Mutations in a helical minibinder directed at a DUF465 protein

The surface covered by the binder is a long, mostly helical face of a DUF465 domain-containing protein from Bradyrhizobium, where hydrophobic side chains are interspersed with acidic and basic ones. The binder is a 91-residue miniprotein that lays its first two helices against this face. All structures and binding effects described here are computed, and none has been measured.

Target sequence, possibly one domain of the protein: MDQTALFDELRRIESDVVEGERRLAEQEALIVDLKRQGQDTAKAEAELERMRQDQRRRDQDRQRLLSRMQP

Starting binder sequence: MSEEEIEQLIDILAELEELLEDPDITDEARERLAKRFTSLIYRLRFQGKEDPETFKKYEKLLKELEKVVPILVKVQKEKKKDKKKKKKKKK

Predicted complex (target, then binder):
Amino acid sequence: MDQTALFDELRRIESDVVEGERRLAEQEALIVDLKRQGQDTAKAEAELERMRQDQRRRDQDRQRLLSRMQP
Amino acid sequence: MSEEEIEQLIDILAELEELLEDPDITDEARERLAKRFTSLIYRLRFQGKEDPETFKKYEKLLKELEKVVPILVKVQKEKKKDKKKKKKKKK
Repeated sequence: MDQTALFDELRRIESDVVEGERRLAEQEALIVDLKRQGQDTAKAEAELERMRQDQRRRDQDRQRLLSRMQP
Repeated sequence: MSEEEIEQLIDILAELEELLEDPDITDEARERLAKRFTSLIYRLRFQGKEDPETFKKYEKLLKELEKVVPILVKVQKEKKKDKKKKKKKKK
């Protein structure tokens, strides 16, 4: 993979990481609201854990790409 | 780093700033976002030292974005100042 292709992939994953942060923050706020209302959080917390796993994968991919771009 | 890549990372900084200004996010999310913002600023500054000519036209924008970091730290300090002040007073 040449440098242009590596930069394109890194650009995509950086955007995905930020979108992942947006979704994580929204889900965390939802869980706080559910707790405040005395509502069950089990489904929301399960979804949060799935989103955390996805974000960890994105961070790993980002780190891998950054290490390959090191001269 | 190309100008397109620099501009994309600056757009990401702007998105992080927008998320950090949301009053409804948790303190944990705010701290996590602040760390990402700061890390990206440092990455851009490091690249700017390696290619000052390319980064010259973005310098003013980066300085404005860097002003966000002290604001984010101030919000965190207000949340933690009670416990932090007690620690220092105890010694």

Initially, the binder's first helix runs past target Phe7, Arg11, Glu14, Val18 and Arg22, while its second helix meets target Glu21, Ala25, Glu28 and Asp59, among others. Each round applies mutations to the working design, meaning the best one so far, and is judged against it. Mutations always refer to the binder.

In round 1, Leu16Ala with Arg32Gln is expected to reduce affinity greatly. Before the change, binder Leu16 in the first helix rests against target Val18, and binder Arg32 in the second forms salt bridges with target Glu21 and Glu28. The variant cannot be placed reliably on the target, so its contacts are unknown. Alanine offers less hydrophobic surface and glutamine has no charge, and either loss could be responsible. The starting design is retained.

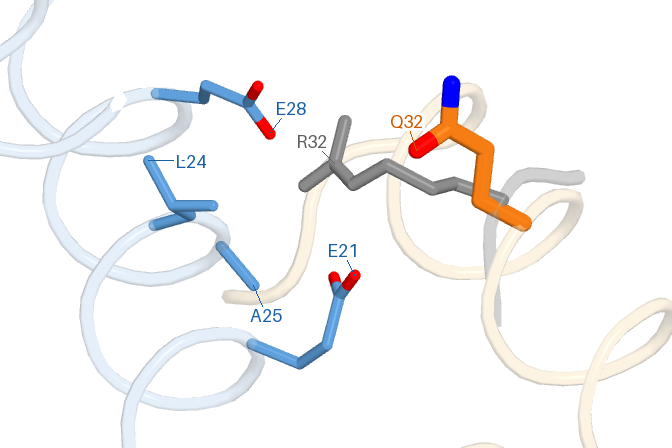
Arg32Gln near target Glu21, Leu24, Ala25 and Glu28, with the variant overlaid on the earlier pose, the old side chain in gray, the new one in orange and target residues in blue. These views use one predicted model apiece and draw its polar contacts as dashes; the text counts only contacts that most of the models share.

Round 2 introduces Gln8Ile and Glu15Gln, both in the first helix, and predicted affinity rises. Binder Gln8 lies against target Arg11 and hydrogen-bonds to its backbone. Ile8 gives up that bond but extends its contact to target Phe7 and Leu10, a greasy patch that plausibly suits a branched hydrocarbon better than an amide. Binder Gln15 only grazes target Val18, which Glu15 contacted more fully. Elsewhere, binder Glu5 moves from target Phe7 to Leu10, and binder Arg32 reaches target Leu24. The isoleucine offers the more obvious explanation, although the mutations are not tested separately. Both enter the working design.

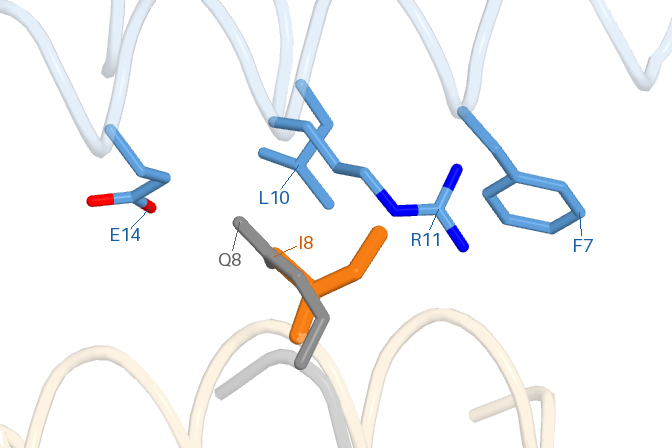
Gln8Ile among target Phe7, Leu10, Arg11 and Glu14, with the old binder overlaid on the new pose.

Round 3 combines Glu4Thr and Arg36Asn, giving a much poorer predicted binder. In the working design, binder Glu4 touches target Phe7 and pairs with Arg11, while binder Arg36, in the second helix, bridges target Glu21 and Asp59. No dependable binding mode emerges for the variant. Both replacements are shorter and uncharged, so ion pairs are presumably forfeited at both sites, and this round cannot say which matters more. Neither mutation is kept.

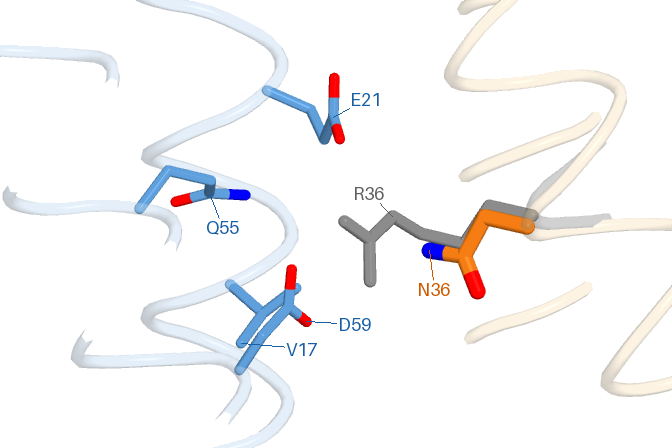
Arg36Asn near target Val17, Glu21, Gln55 and Asp59, with the variant overlaid on the earlier pose.

The Glu4Lys and Ile8Lys pair of round 4 is computed to be unfavorable. Binder Lys4 loses the contacts that glutamate made with target Phe7 and Arg11. Binder Lys8 remains beside target Arg11 and hydrogen-bonds to Ser15, but leaves Phe7 and Leu10. Binder Leu9 also loses touch with target Glu14, which gains a salt bridge from binder Arg43. The new polar contacts apparently do not make up for uncovering the hydrophobic patch and placing positive charge near a target arginine. The working design is unchanged.

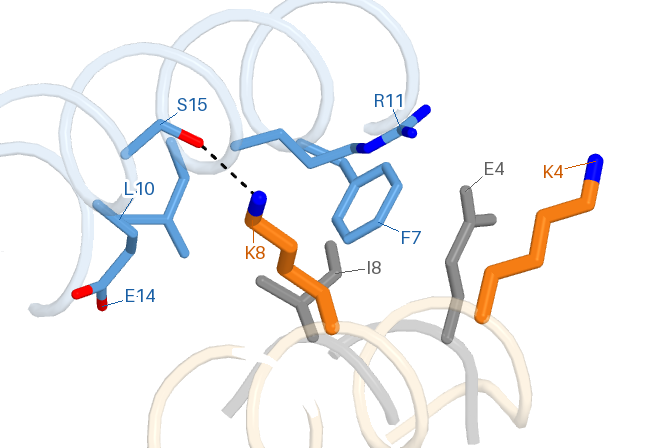
Ile8Lys and Glu4Lys with target Phe7, Leu10, Arg11, Glu14 and Ser15.

With Leu9Gln and Ile12Phe, round 5 yields what is expected to be a stronger binder. Binder Leu9 simply leans on target Glu14, whereas Gln9 hydrogen-bonds to both Glu14 and Arg62, as an amide can by serving as donor and acceptor. One helical turn along, Phe12 keeps the contacts of Ile12 with target Glu14 and Val18, and its larger ring also reaches Val17 and Arg62. Binder Leu19 gains contact with target Glu21 and binder Thr26 with Ala29, while a few others lapse, including that of binder Arg43 with target Leu66. Either the hydrogen bonds or the broader packing could account for the gain. Both mutations join Ile8 and Gln15 in the working design.

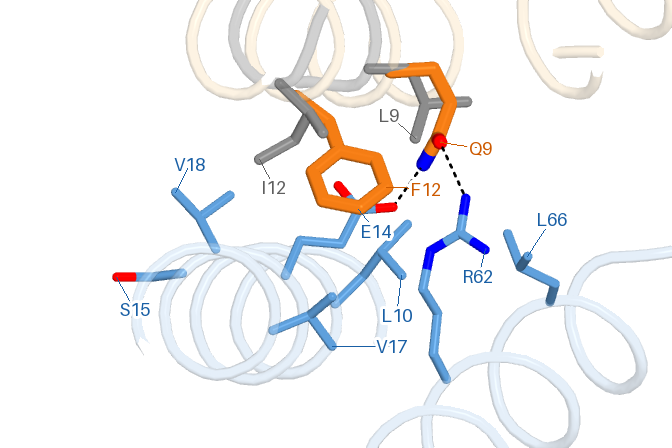
Ile12Phe and Leu9Gln with target Leu10, Glu14, Ser15, Val17, Val18, Arg62 and Leu66.

In round 6, Glu21Lys and Arg36Asn make predicted affinity fall sharply. The binder's own position 21 has no persistent contact with the target as either residue. Binder Asn36, however, only brushes target Glu21, and the arginine's salt bridges to Glu21 and Asp59 are gone. Their loss is the likelier cause, though an indirect effect of the lysine is not excluded. The variant is set aside.

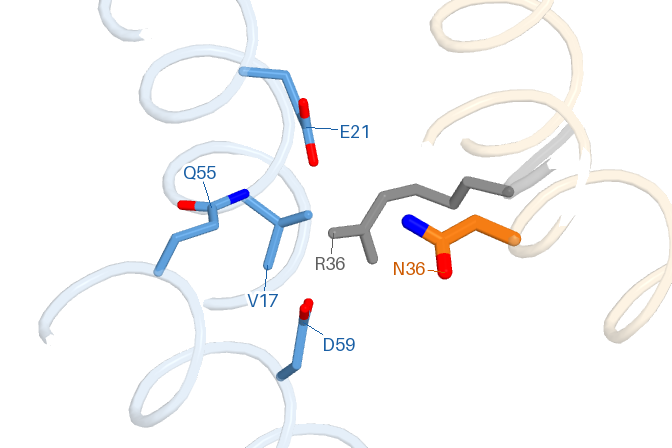
Arg36Asn with target Val17, Glu21, Gln55 and Asp59.

Round 7 pairs Ile10Ala with Arg36Asn and is computed to be highly unfavorable. Binder position 10 stays out of the interface before and after. Asn36 makes only glancing contact with target Asp59 and Arg62, and the binder shifts, with its Leu19, Thr26 and Ala29 losing their respective contacts with target Glu21, Ala29 and Ala25. Arg36Asn has now accompanied a large predicted loss with three different partners, which suggests that the arginine helps hold the second helix in place. The working design stands.

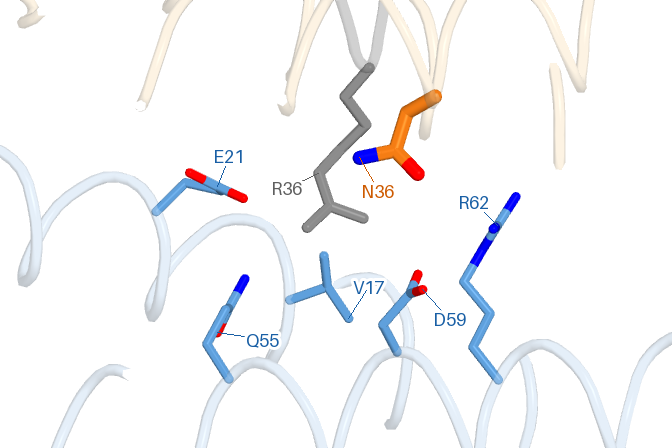
Arg36Asn with target Val17, Glu21, Gln55, Asp59 and Arg62.

Glu4Thr and Glu78Ala, in round 8, leave predicted affinity essentially unchanged. Binder Thr4 still touches target Phe7 but has no salt bridge to Arg11, and binder position 78, in the third helix, does not engage the target in either form. The ion pair at position 4 therefore seems dispensable, which points to Arg36Asn as the main liability in round 3. Neither mutation is adopted.

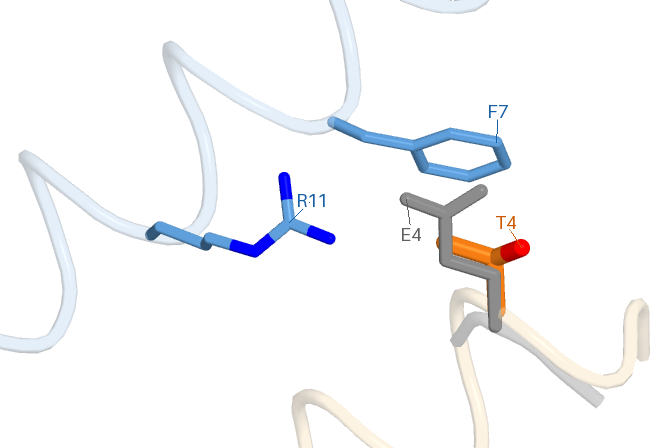
Glu4Thr with target Phe7 and Arg11.

The round 9 variant, carrying Glu5His and Arg32Glu, is expected to be a far weaker binder. Beforehand, binder Glu5 rests on target Met69, and binder Arg32 lies against target Leu24 while pairing with Glu21 and Glu28. The variant's position on the target is too uncertain to assign contacts. A glutamate between those two acids would turn attraction into repulsion, a reasonable explanation even though the histidine may contribute. Both mutations are dropped.

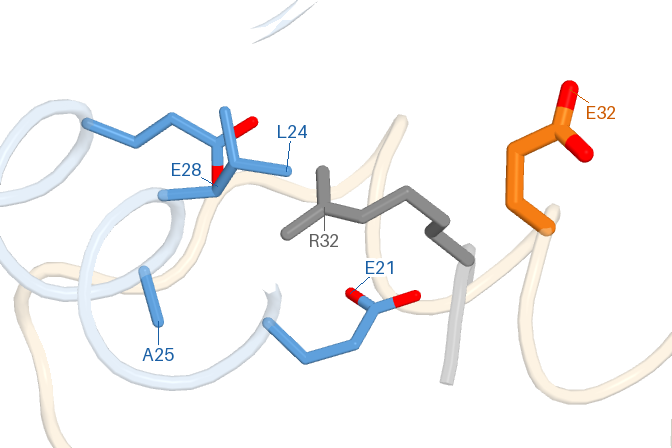
Arg32Glu near target Glu21, Leu24, Ala25 and Glu28, with the variant overlaid on the earlier pose.

Round 10 tests Leu19Ile and Arg36Tyr, which together are expected to reduce affinity substantially. Binder Leu19, late in the first helix, sits against target Val18, Glu21 and Arg22, and the differently branched isoleucine maintains none of these contacts. Binder Tyr36 scarcely reaches target Glu21 and forms no salt bridges. A bulky neutral residue thus seems no more able than asparagine to replace the arginine, although the lost leucine contacts complicate the comparison. The pair is not carried forward.

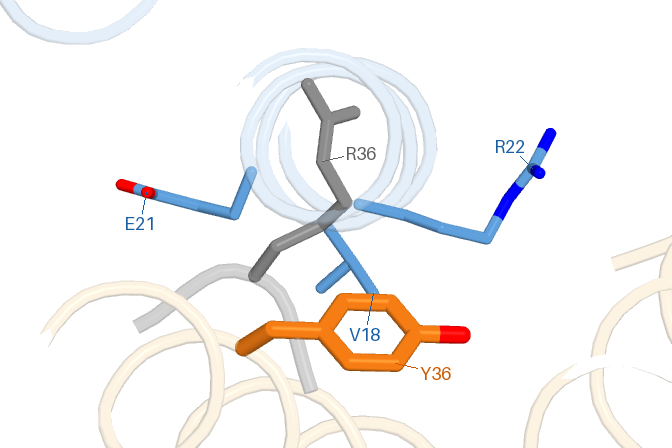
Arg36Tyr with target Val18, Glu21 and Arg22, with the old binder overlaid on the new pose.

Predicted affinity falls with Glu4Arg and Glu5Asn in round 11. Binder Arg4 keeps contact with target Phe7 but sets a positive charge beside Arg11, where there was a salt bridge. Binder Asn5 trades the glutamate's contact with target Met69 for faint ones with Phe7, Leu10, Leu66 and Met69. Repulsion and looser packing may both play a part, and the working design keeps its two glutamates.

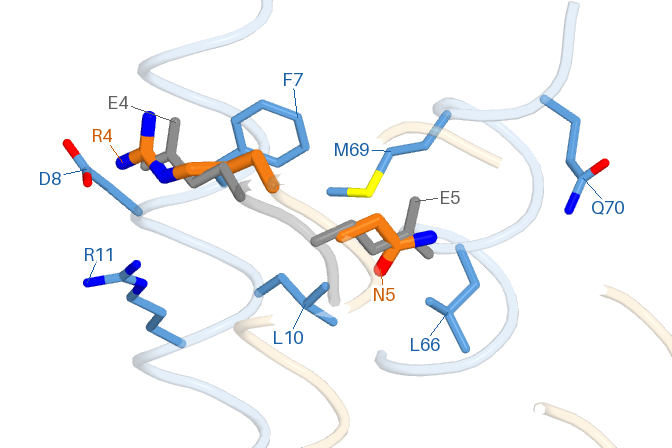
Glu4Arg and Glu5Asn with target Phe7, Asp8, Leu10, Arg11, Leu66, Met69 and Gln70.

Round 12, with Leu19Thr and Glu28Gln, gives a poorer predicted binder. Binder Thr19 hydrogen-bonds to target Arg22 but gives up the leucine's packing across Val18, Glu21 and Arg22. In the second helix, binder Gln28 relieves a like-charge approach to the target's Glu28, yet also loses a salt bridge to target Arg52. Binder Ile25 gains contact with target Ala25, without rescuing the variant. Together with round 10, this suggests that leucine's reach serves position 19 better than a side chain branched close to the backbone. The mutations are discarded.

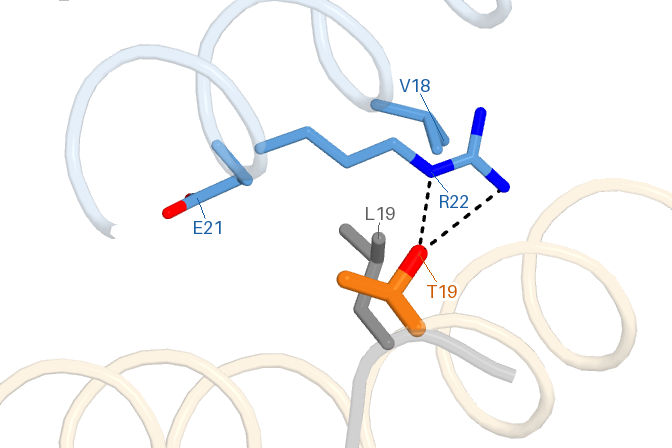
Leu19Thr with target Val18, Glu21 and Arg22.

In round 13, the combination of Ser2Glu and Arg32Gln is computed to be strongly unfavorable. Binder Ser2, in the terminal loop, has only a marginal contact with target Phe7, and Glu2 has no lasting one. Binder Gln32 just skims target Glu28, without the arginine's salt bridges or its contact with Leu24. The binder also shifts, separating its Glu5 from target Met69 and its Thr26 from target Ala29. Since Ser2 appears to contribute little, this supports a need for positive charge at position 32, consistent with rounds 1 and 9. The working design is retained.

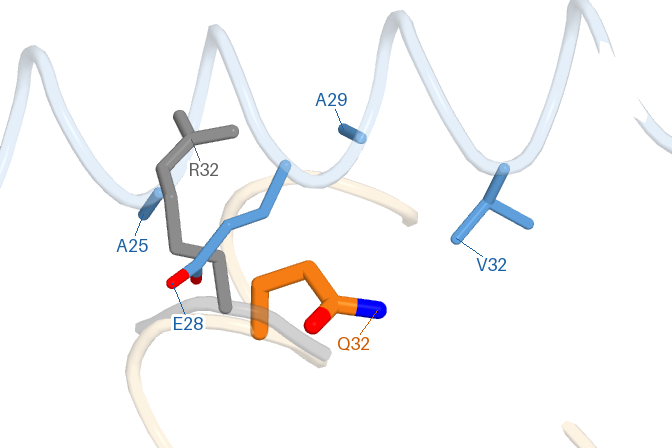
Arg32Gln with target Ala25, Glu28, Ala29 and Val32, with the old binder overlaid on the new pose.

Glu4Met with Glu5Asp, in round 14, is expected to make a weaker binder. Binder Met4 touches target Phe7 without pairing with Arg11, much as threonine did at no apparent cost in round 8. Binder Asp5 preserves the negative charge but, like asparagine, only brushes target Phe7, Leu10, Leu66 and Met69. One inference is that position 5 benefits from the length of glutamate, though the methionine cannot be cleared. Neither change is kept.

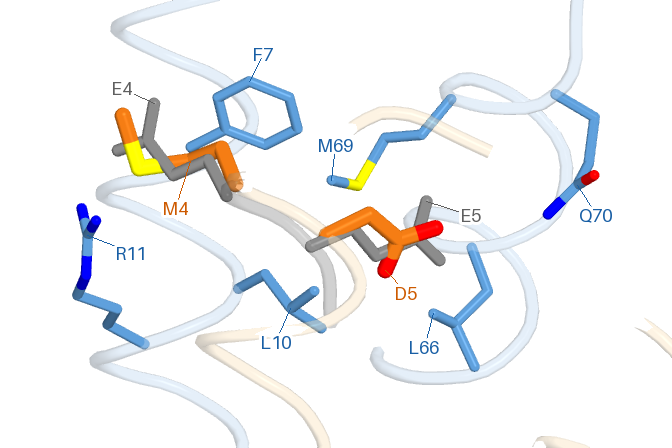
Glu5Asp and Glu4Met with target Phe7, Leu10, Arg11, Leu66, Met69 and Gln70.

Round 15 brings Ile8Pro and Phe12Leu, and predicted affinity falls steeply. Binder Pro8 loses the isoleucine's hold on target Phe7, Leu10 and Arg11. Binder Leu12 retains target Glu14 but not Val17, Val18 or Arg62, and the binder adopts a different orientation. Proline lacks the backbone hydrogen needed within a helix, so distortion may compound the loss of packing at both sites. The variant is rejected.

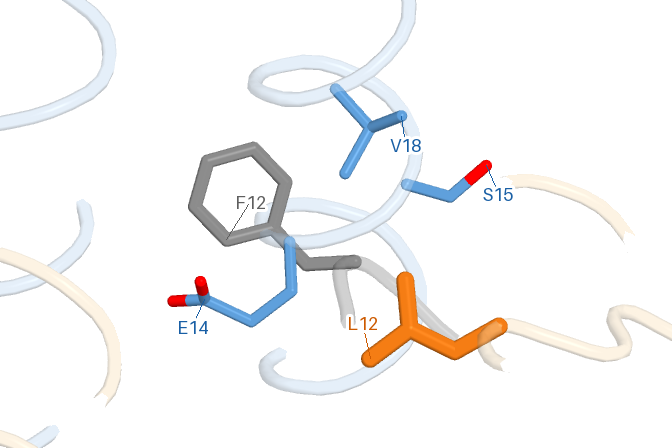
Phe12Leu with target Glu14, Ser15 and Val18, with the old binder overlaid on the new pose.

In round 16, Ile8Leu and Phe12Tyr are expected to reduce affinity. Binder Leu8 meets the same target residues as isoleucine, and Tyr12 the same ones as phenylalanine. The contacts at these sites do not explain the result, and the only reported loss is the distant salt bridge from binder Glu28 to target Arg52. A subtle change in shape or an ill-suited hydroxyl is possible. The working design stays as it is.

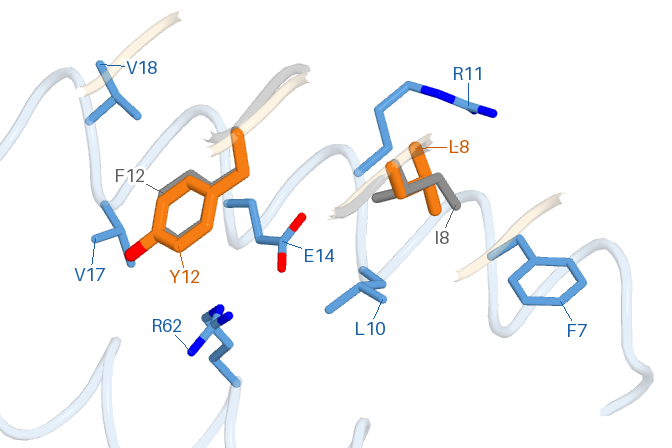
Phe12Tyr and Ile8Leu with target Phe7, Leu10, Arg11, Glu14, Val17, Val18 and Arg62.

The best design overall is the one from round 5, carrying Gln8Ile, Leu9Gln, Ile12Phe and Glu15Gln. It is a better predicted binder than the starting design, and its interface is modelled with confidence.

Final binder sequence: MSEEEIEIQIDFLAQLEELLEDPDITDEARERLAKRFTSLIYRLRFQGKEDPETFKKYEKLLKELEKVVPILVKVQKEKKKDKKKKKKKKK

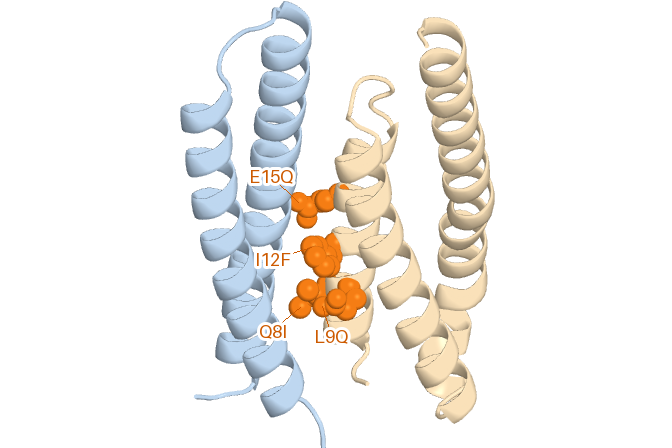
The whole final complex, with the target in pale blue, the binder in pale orange and the side chains that differ from the start as orange spheres.

For this target, the predictions favor close packing along the binder's first helix and positive charge on its second, with the caution that every mutation was tried as part of a pair. The clearest preference is for arginine at binder positions 32 and 36, facing the acidic cluster of target Glu21, Glu28 and Asp59. Every variant with a neutral or acidic residue at either position shows a large predicted loss. On the first helix, the favored residues are isoleucine at 8 against target Phe7 and Leu10, a hydrogen-bonding glutamine at 9 for target Glu14 and Arg62, phenylalanine at 12 over target Val17 and Val18, and leucine at 19 beside target Val18 and Arg22. Glutamate at 5, reaching target Met69, fares better than its shorter relatives, while position 4 can apparently do without its salt bridge. The predictions argue against positive charge near target Arg11, proline within the first helix and exchanging broad hydrophobic contact for a lone hydrogen bond, and even the close analogues tried together at 8 and 12 are computed to be unfavorable.